Substitutions in an antibody Fv directed at a MarR family transcriptional regulator

The target is a MarR family transcriptional regulator from Desulfovibrionaceae, possibly a single domain of the protein.

Target sequence: MRDFDDVMPLFMTLGAVLTTFARIERRPVDFGLGVTLYPAEVHMLSALDLAGGAGVTGLAASCGVTKGAVSQMVKRLAAKGLVAREPDEPRGRVVLTPLGQAVSRAHFEFHKAHDREFLDYLRGLSEQDYAVCREMCRRMKAWMEAYPE

Starting Fv, numbered sequentially along each chain: VH: DVQLQESGPSLVKPSQTLSLTCSVTGDSLTSDLWSWIRKFPGNRLEYMGFVTQEGTTYYNPSLKSRISITRDTSKNQYYLDLNSVTTEDTATYYCANIILGYWGQGTLVTVSA VL: DIVLTQSPATLSVTPGNSVSLSCRASQSVSYYLHWYQQKSHESPRLLIKYASTRHSGIPSRFSGSGSGTDFTLSINSVETEDFGMYFCQQSDELQVTFGGGTKLEIK

A model of the two together, with the target as the first chain:
């Protein structure tokens, strides 16, 4: 087993990443279309783009949030003209509008341009190393969800 | 259950502004991308633009200098203004939510001297 | 603008027979392609959304297929109330565009 002192620098780095991420997540962004969104809202548009539409339960799972949080976010995104909830559908499917598609694509192009070095690092990992990274992220997510209040 | 109704003049003189109102009735609107579309003689459909509940607009580039789409959420209405019309603007005008498939019945506007 | 080309311009059919209408896009629109019916003096009626999903209340004899640039609307066992104009519409871009239409008429 690795000594606690050997793991401590990793925890310090994780703490710095979480602090930086929290700061970024509080800042709304306009991707040049005159629509200002928080990163979590843009994440939901990207999830809808990848899935071609989704129900509230599926969105909650893919975005890592509650069904109640999804419902409130869909309401805000619909008010901005980015999504539509199909009220005549028995299952309440959510789809992107053309404006929502444009925002999702602008977000993707932003990250393609600005995150290239880190994305290329991930793409260059061996299958084994990439699997370790995925498992680590899965374990961190479970740890944070179970954290005492 | 959602209904859209266009209203406004059926005849407009060249160089004037064409002004139309779309009245929306029914249950609470869940999509806020509200469009104007027109159909020319000969069955050609042209997308004119949209407005969102929060006021974001998009206009067809071919109309951009002449078009304005606005809304009044308290009246549940949205509006089309098309400036400096010519006889080429003669068409049936529809208000619509094309994502959900709601269309008004259409109103024919003739531009004639 | 994305140009949608519909063919044929006119299609004559005897009720009971099946038909297929074509829509071709000038560039890929993925599956953001929709089909409308418009009868004389009526508003457009949404039939098929996202290439293949039937809109609420649309009879099962209507179906859609295709992706990218080539799309088909199929009507199995055409009924007399089906005649009229059929339009495709893309929503892949903010500038939504419509096809020129196919007139379905009784033979």
């Amino acid at each position: 087993m690795r000594d606690f002192d050997d793991v401590m620098p990793l925890f310090m780095t994780l703490g710095a990443v979480l602090t930086t991420f929290a700061r970024i997540e509080r800042r709304p962004v306009d991707f040049g279309l005159g629509v200002t969104l928080y990163p979590a809202e843009v994440h939901m548009l990207s999830a809808l783009d990848l899935a071609g539409g989704a129900g509230v339960t599926g969105l909650a799972a893919s975005c890592g949030v509650t069904k109640g949080a999804v419902s409130q976010m869909v309401k805000r995104l619909a008010a901005k003209g980015l999504v539509a909830r199909e009220p005549d559908e028995p299952r309440g499917r959510v789809v992107l509008t053309p404006l929502g598609q444009a925002v999702s694509r602008a977000h993707f192009e932003f990250h393609k341009a600005h995150d290239r070095e880190f994305l290329d690092y991930l793409r260059g990992l061996s299958e084994q190393d990439y699997a370790v990274c995925r498992e680590m992220c899965r374990r961190m997510k479970a740890w944070m969800e179970a954290y005492p209040e | 259950d959602v209904q859209l109704q266009e209203s406004g003049p059926s005849l407009v003189k060249p160089s004037q502004t064409l002004s139309l109102t779309c009245s929306v009735t029914g249950d609470s609107l869940t999509s806020d991308l509200w469009s104007w579309i027109r159909k020319f003689p000969g069955n050609r459909l042209e997308y004119m633009g949209f407005v969102t509940q929060e006021g974001t607009t998009y206009y067809n580039p071919s109309l951009k200098s002449r078009i304005s789409i606005t809304r009044d959420t308290s009246k549940n209405q949205y509006y089309l203004d098309l400036n400096s019309v010519t006889t080429e603007d003669t068409a049936t005008y529809y208000c619509a939510n094309i994502i959900l498939g709601y269309w008004g019945q259409g109103t024919l506007v003739t531009v004639s001297a | 603008d994305i140009v949608l080309t519909q063919s044929p311009a006119t299609l004559s059919v005897t009720p009971g027979n099946s038909v297929s209408l074509s829509c071709r896009a000038s560039q890929s629109v993925s599956y953001y392609l929709h089909w409308y019916q418009q009868k004389s003096h009526e508003s457009p009626r949404l039939l098929i959304k996202y290439a293949s999903t039937r809109h609420s209340g649309i009879p099962s004899r209507f179906s859609g297929s295709g992706s990218g640039t080539d799309f088909t609307l199929s009507i199995n066992s055409v009924e007399t109330e089906d005649f009229g104009m059929y339009f495709c519409q893309q929503s892949d871009e903010l500038q939504v565009t419509f096809g020129g239409g196919t007139k379905l008429e009784i033979k």

All structures and binding outcomes described here are computed predictions, not measurements.

The first variant changes heavy-chain Thr52 to His and light-chain Ser56 to Lys. Thr52, in CDR-H2, rests against target Lys80 and Gly81, while Ser56, in CDR-L2, only grazes target Asp88. The variant scores far below the starting design, which remains the template, the best design so far on which each variant is built. No reliable binding mode emerges. The imidazole may be too bulky for the space beside Gly81, although the two substitutions cannot be separated.

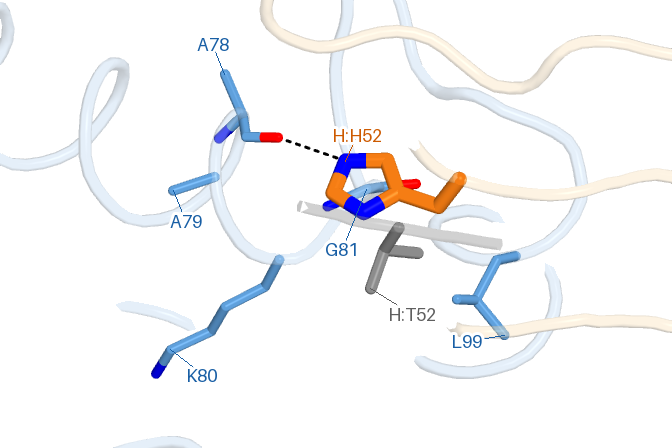
Heavy-chain Thr52 to His near target Lys80 and Gly81, with the old side chain gray, the new one orange and target residues blue. Each close-up shows one of several predicted models, with close polar atoms joined by dashes; the text counts only contacts that most of the models share.

The second variant pairs heavy-chain Glu54 to Phe with heavy-chain Tyr102 to Ile. Glu54 lies against target Ala79 and Lys80 and makes a backbone hydrogen bond to Ala79, and Tyr102, in CDR-H3, brushes target Pro87. The pair is predicted to diminish binding sharply and is discarded. The complex is too uncertain to yield contacts, but losing a carboxylate next to a lysine is one plausible cost.

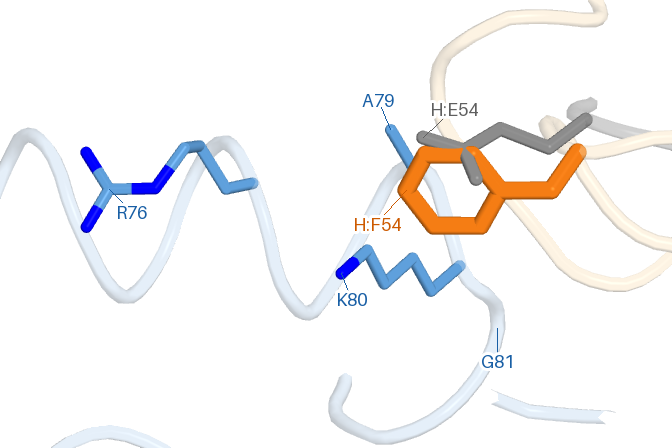
Heavy-chain Glu54 to Phe, overlaid on the template pose, with target Arg76, Ala79 and Lys80.

Heavy-chain Phe50 to Trp is next combined with light-chain Asp92 to Thr and Leu94 to Phe. Phe50 contacts target Leu99, and Leu94 contacts target Pro98 and Leu99. Asp92 forms a salt bridge with target Arg105 and backbone hydrogen bonds to target Gln101 and Arg105. This variant scores far below the template and has no dependable placement. Threonine cannot keep the salt bridge, and larger aromatics may crowd Leu99, so any of the three could be responsible.

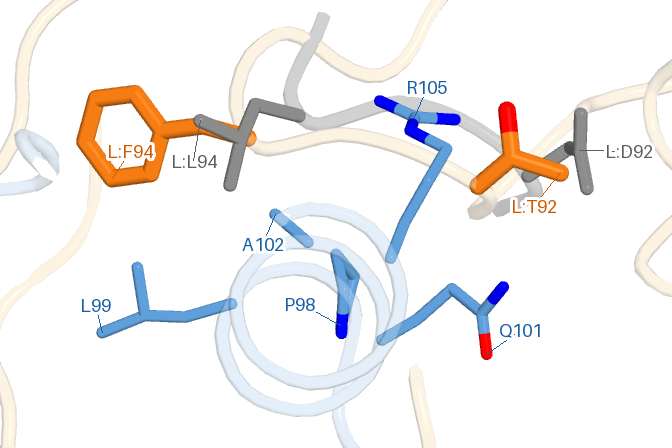
Light-chain Asp92 to Thr and Leu94 to Phe, with target Pro98, Leu99, Gln101 and Arg105.

Light-chain Tyr32 to Gln replaces a CDR-L1 ring that leans on target Gln101. The variant scores level with the template and is not retained. Gln32 hydrogen-bonds to Gln101, apparently an even trade for the ring's packing. Elsewhere, light-chain Lys49 exchanges its salt bridge to target Glu86 for one to target Asp88, and heavy-chain Leu100 loses contact with Glu86.

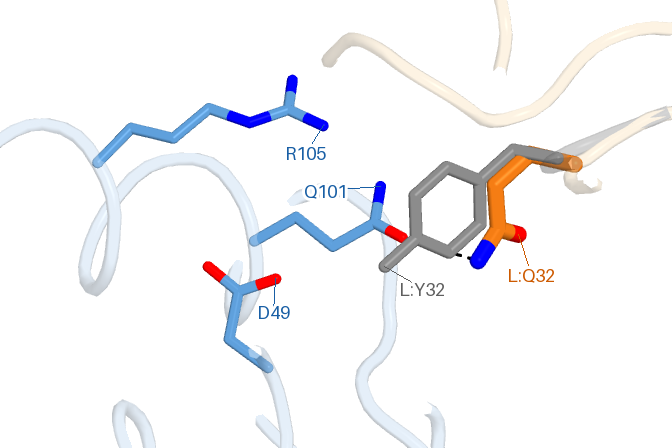
Light-chain Tyr32 to Gln, with target Asp49, Gln101 and Arg105.

Heavy-chain Thr52 to Gln alters only the residue facing target Lys80 and Gly81. It is predicted to diminish binding greatly, and the template stands. The Fv finds no well-defined position. Glutamine is polar like threonine but longer, which suggests a shortage of room.

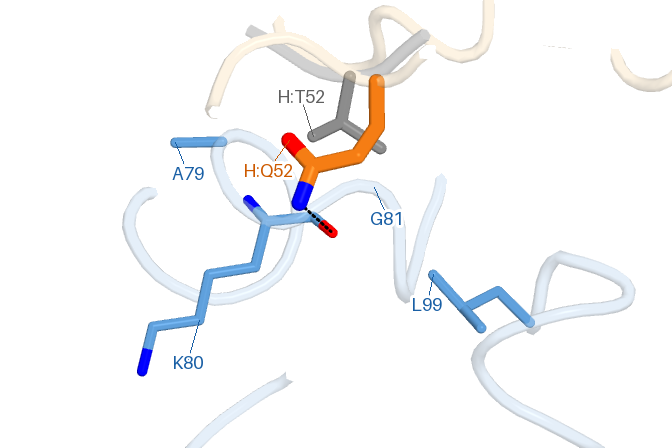
Heavy-chain Thr52 to Gln, with target Ala79, Lys80 and Gly81.

Heavy-chain Thr52 to Glu places a negative charge at the same contact with target Lys80 and Gly81. The result scores far below the template, again without a credible complex. Any attraction to the lysine seems insufficient to offset the longer side chain.

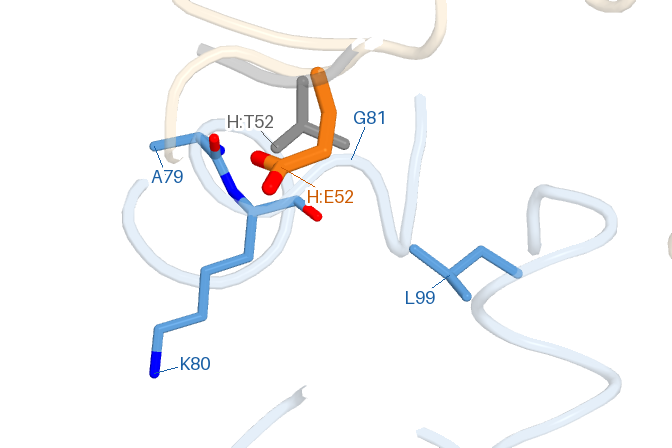
Heavy-chain Thr52 to Glu, with target Lys80, Gly81 and Leu99.

The next variant makes heavy-chain Ser31 to Asn and Ile99 to Thr. Ser31, in CDR-H1, lightly touches target Ala78, Val83 and Ala84, and Ile99, in CDR-H3, sits against target Ala84, Thr97 and Pro98. Together they are predicted to boost binding, and the variant becomes the template. Asn31 has no persistent partner, while Thr99 keeps Ala84 and Thr97 but releases Pro98. Heavy-chain Asp32 now reaches Thr97 and heavy-chain Leu100 reaches Ala84, although light-chain Asp92 loses its hydrogen bond to target Gln101. A smaller residue at position 99 may let its neighbors settle closer, but neither substitution is tested alone.

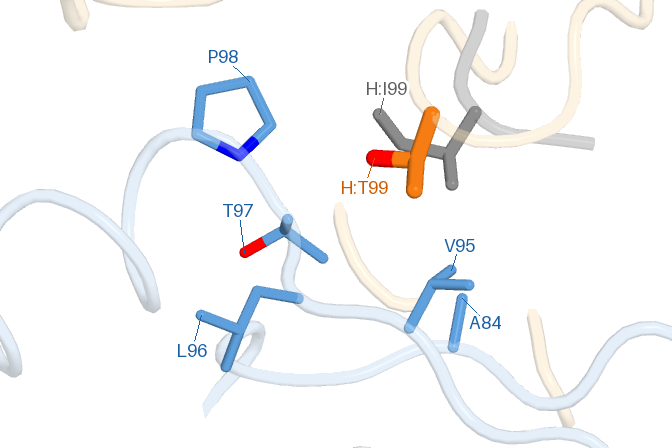
Heavy-chain Ile99 to Thr, with target Ala84, Thr97 and Pro98.

Heavy-chain Leu33 to Asp is then combined with heavy-chain Thr99 to His. Leu33 covers target Gly81, Thr97 and Leu99, and Thr99 meets target Ala84 and Thr97. Scoring far below the template, the variant is dropped. No trustworthy arrangement is obtained. Burying a carboxylate on this uncharged patch is probably costly, and histidine may not fit where threonine does.

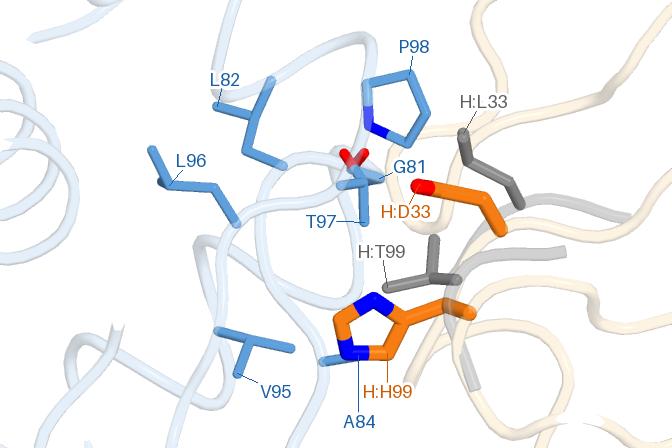
Heavy-chain Leu33 to Asp and Thr99 to His, overlaid on the template pose, with target Gly81, Ala84 and Thr97.

Another variant carries heavy-chain Phe50 to Ile, heavy-chain Thr99 to Asp and light-chain Ser56 to Arg. The old residues respectively contact target Leu99, contact target Ala84 and Thr97, and skim target Asp88. The combination is predicted to diminish binding severely and is set aside. Its placement is unresolved. Reduced cover over Leu99 or an unpaired charge at heavy-chain position 99 could each explain the loss, and the arginine's effect is unknown.

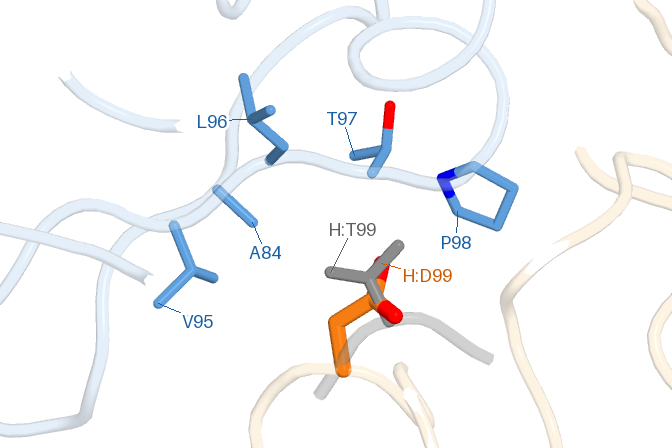
Heavy-chain Thr99 to Asp, with target Ala84, Val95 and Thr97.

Heavy-chain Thr52 to Leu presents a purely hydrophobic side chain to target Lys80 and Gly81, where the threonine packs. It scores far below the template and gives no stable pose. Since neutral polar, acidic and hydrophobic replacements all fare poorly on their own, their greater size is the simplest common explanation.

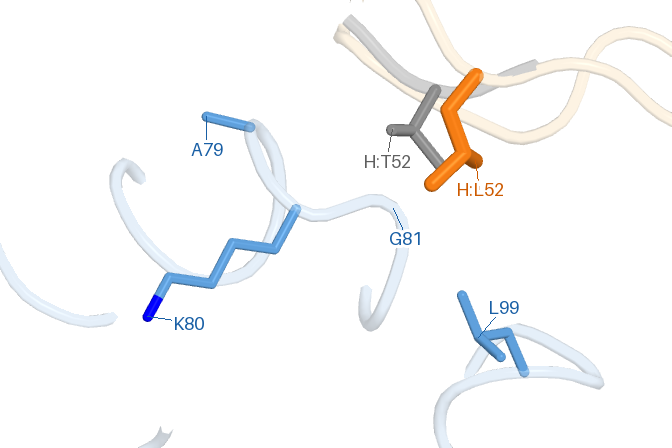
Heavy-chain Thr52 to Leu, with target Ala79, Lys80 and Gly81.

Heavy-chain Thr30 to Ser and Gln53 to Tyr are introduced with light-chain Tyr31 to Arg. Thr30 has no lasting target contact, Gln53 rests on target Ala79, and Tyr31 lies at the fringe near target Asp49 and Gly52. The variant scores above the template and replaces it. Ser30 makes a backbone-to-backbone hydrogen bond with Ala79, Tyr53 stays on Ala79, and Arg31 remains peripheral, with no salt bridge. Heavy-chain Asn31 gains a hydrogen bond to the backbone of target Arg85, while heavy-chain Asp32, Leu33 and Thr99 lose packing on target Thr97, Gly81 and Ala84, respectively. Better hydrogen bonding by CDR-H1 may account for the gain, which cannot be assigned to one substitution.

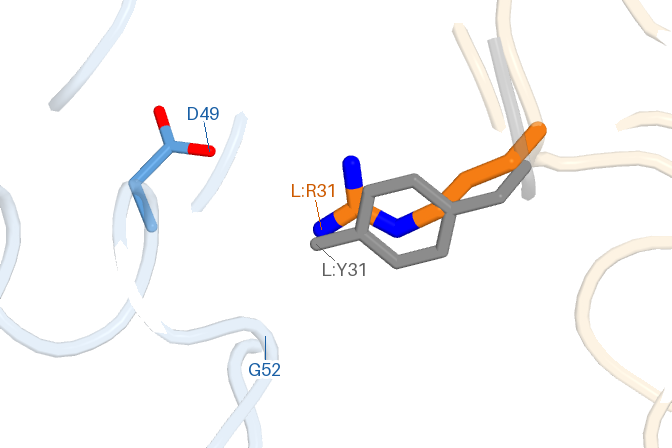
Light-chain Tyr31 to Arg, with target Asp49 and Gly52.

Heavy-chain Asn31 to Ser, a reversion, is paired with heavy-chain Leu100 to Ala. Asn31 touches target Ala84 and bonds to the backbone of target Arg85, and Leu100 lies on target Ala84 and Glu86. The pair is predicted to diminish binding, so both template residues stay. Ser31 makes only glancing contacts, Ala100 makes none consistently, and heavy-chain Thr99 leaves target Thr97. Heavy-chain Leu33 picks up target Gly81 and Pro98, but this apparently cannot make up for shorter side chains that no longer hold the strand around Ala84.

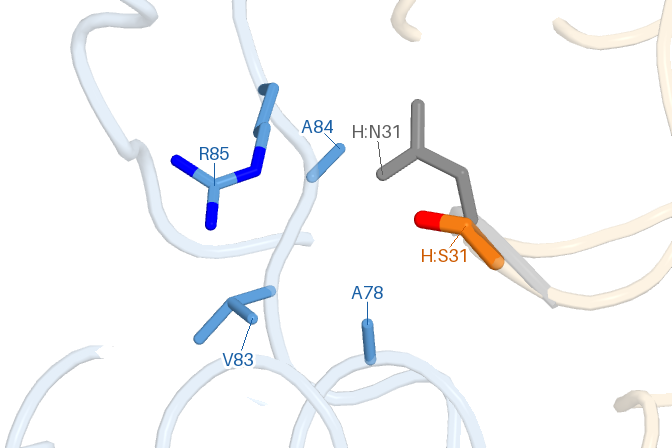
Heavy-chain Asn31 to Ser, with target Ala78, Val83, Ala84 and Arg85.

The following variant has heavy-chain Leu33 to Gln, heavy-chain Thr56 to Met and light-chain Leu94 to Val. Heavy-chain Leu33 contacts target Thr97, Thr56 grazes target Leu33, Gly34, Val35 and Leu99, and Leu94 spans target Pro98, Leu99 and Ala102. It scores below the template and is not kept. Gln33 hydrogen-bonds to Thr97 and the Leu99 backbone, and Met56 packs against Leu99, but Val94 retains only Leu99. Lost hydrophobic coverage and the cost of desolvating an amide may outweigh the new bonds.

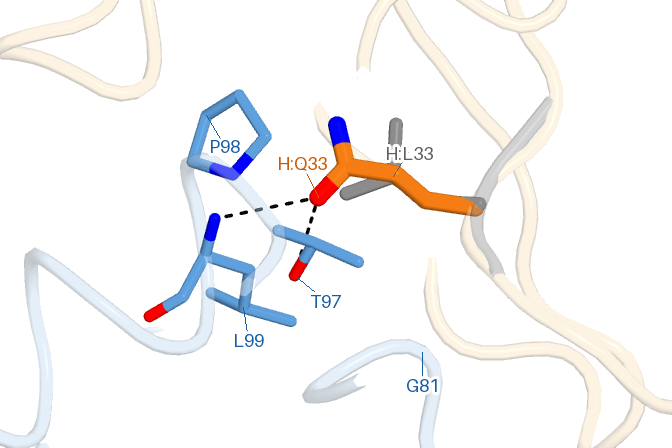
Heavy-chain Leu33 to Gln, with target Gly81, Thr97 and Leu99.

Heavy-chain Asp32 to Gly removes a CDR-H1 side chain that abuts target Ala84. This single substitution is predicted to boost binding and enters the template. Gly32 forms a backbone-to-backbone hydrogen bond with target Ala78. Heavy-chain Asn31 adds packing on target Arg85, heavy-chain Leu33 regains target Gly81, and heavy-chain Thr56 meets target Leu33. Glycine probably allows the loop to approach more closely, while removing a charge that had no salt-bridge partner on the target.

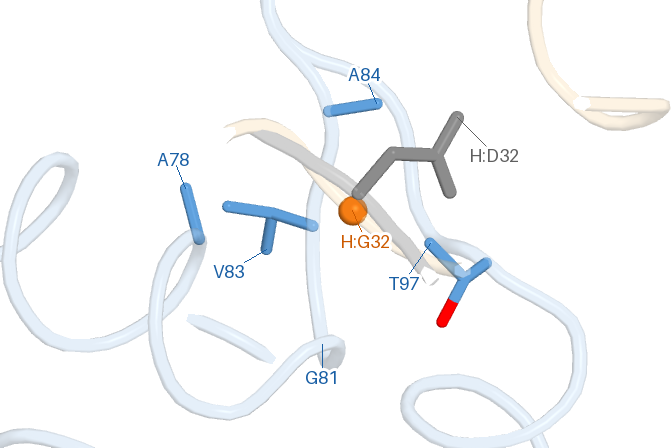
Heavy-chain Asp32 to Gly, with target Ala78, Gly81 and Ala84.

Heavy-chain Asn31 to Tyr, Phe50 to Val and Thr99 to Gln are then made together. Asn31 engages target Ala84 and Arg85, Phe50 target Leu99, and Thr99 target Thr97. The variant scores far below the template and is rejected. With no convincing complex, the cause is uncertain. Tyrosine may forfeit the hydrogen bond to Arg85, valine may fall short of Leu99, and glutamine may crowd Thr97.

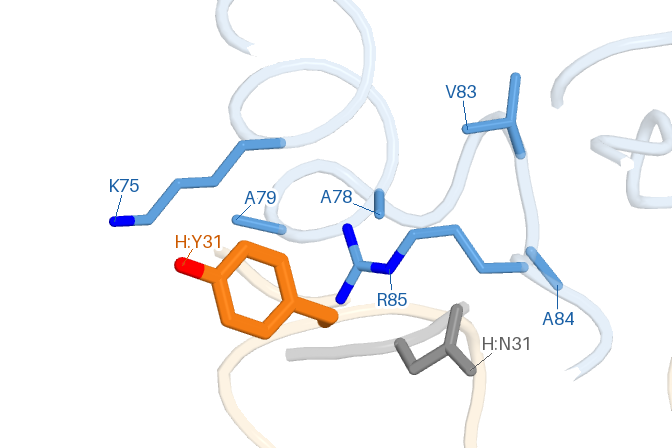
Heavy-chain Asn31 to Tyr, overlaid on the template pose, with target Ala78, Ala84 and Arg85.

Light-chain Ser91 to Leu changes a CDR-L3 residue whose backbone hydrogen-bonds to target Gln101. Predicted binding is essentially unchanged, and the template keeps serine. Leu91 preserves the bond, as expected for a main-chain interaction. Heavy-chain Ser30 and Ile98 gain packing on target Ala79 and Pro98, and light-chain Lys49 pairs with target Glu89, while heavy-chain Thr56 loses target Leu33. These shifts appear to bring no net benefit.

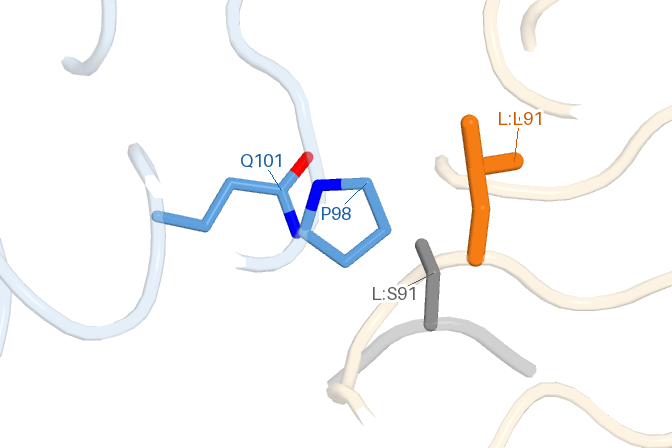
Light-chain Ser91 to Leu, with target Pro98 and Gln101.

The best design is the template that emerged from heavy-chain Asp32 to Gly. It also carries heavy-chain Thr30 to Ser, Ser31 to Asn, Gln53 to Tyr and Ile99 to Thr, and light-chain Tyr31 to Arg. It scores far above the starting design, and its interface is predicted with confidence.

Final Fv: VH: DVQLQESGPSLVKPSQTLSLTCSVTGDSLSNGLWSWIRKFPGNRLEYMGFVTYEGTTYYNPSLKSRISITRDTSKNQYYLDLNSVTTEDTATYYCANITLGYWGQGTLVTVSA VL: DIVLTQSPATLSVTPGNSVSLSCRASQSVSRYLHWYQQKSHESPRLLIKYASTRHSGIPSRFSGSGSGTDFTLSINSVETEDFGMYFCQQSDELQVTFGGGTKLEIK

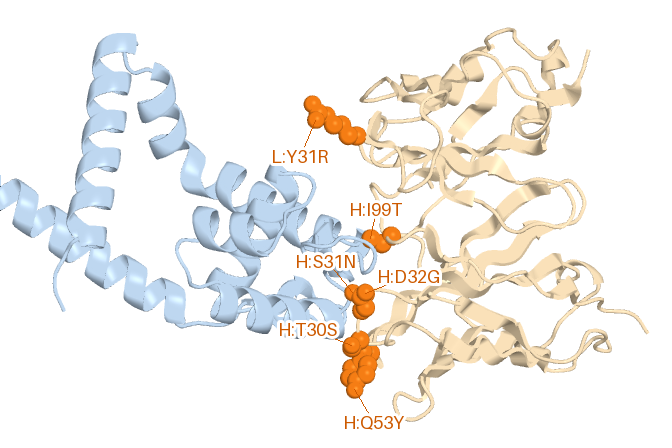
The final complex, with the target pale blue, the binder pale orange and side chains that differ from the start as orange spheres.

The predictions favor close backbone contact with the helix end at target Ala78 and Ala79 and with the adjacent strand. Heavy-chain Ser30, Asn31 and Gly32 supply these hydrogen bonds, and only the glycine's benefit is shown in isolation. Heavy-chain Tyr53 and Glu54 also rest on Ala79, and Leu100 lies over target Ala84 and Glu86. Compact threonines suit heavy-chain position 52, against target Lys80 and Gly81, and probably position 99, against target Thr97.

The patch around target Pro98 and Leu99 appears to prefer hydrophobic cover from heavy-chain Leu33 and Phe50 and light-chain Leu94. Salt bridges flank it, joining heavy-chain Glu54 to target Lys80, light-chain Lys49 to target Glu86, and light-chain Asp92 to target Arg105. Light-chain positions 32 and 91, by target Gln101, tolerate the substitutions tried. The predictions most clearly disfavor larger residues at heavy-chain position 52. On weaker evidence from combined substitutions, they also argue against charged or long polar residues at heavy-chain positions 33 and 99, resizing the hydrophobic side chains around target Leu99, and removing the acidic partners of target Lys80 and Arg105.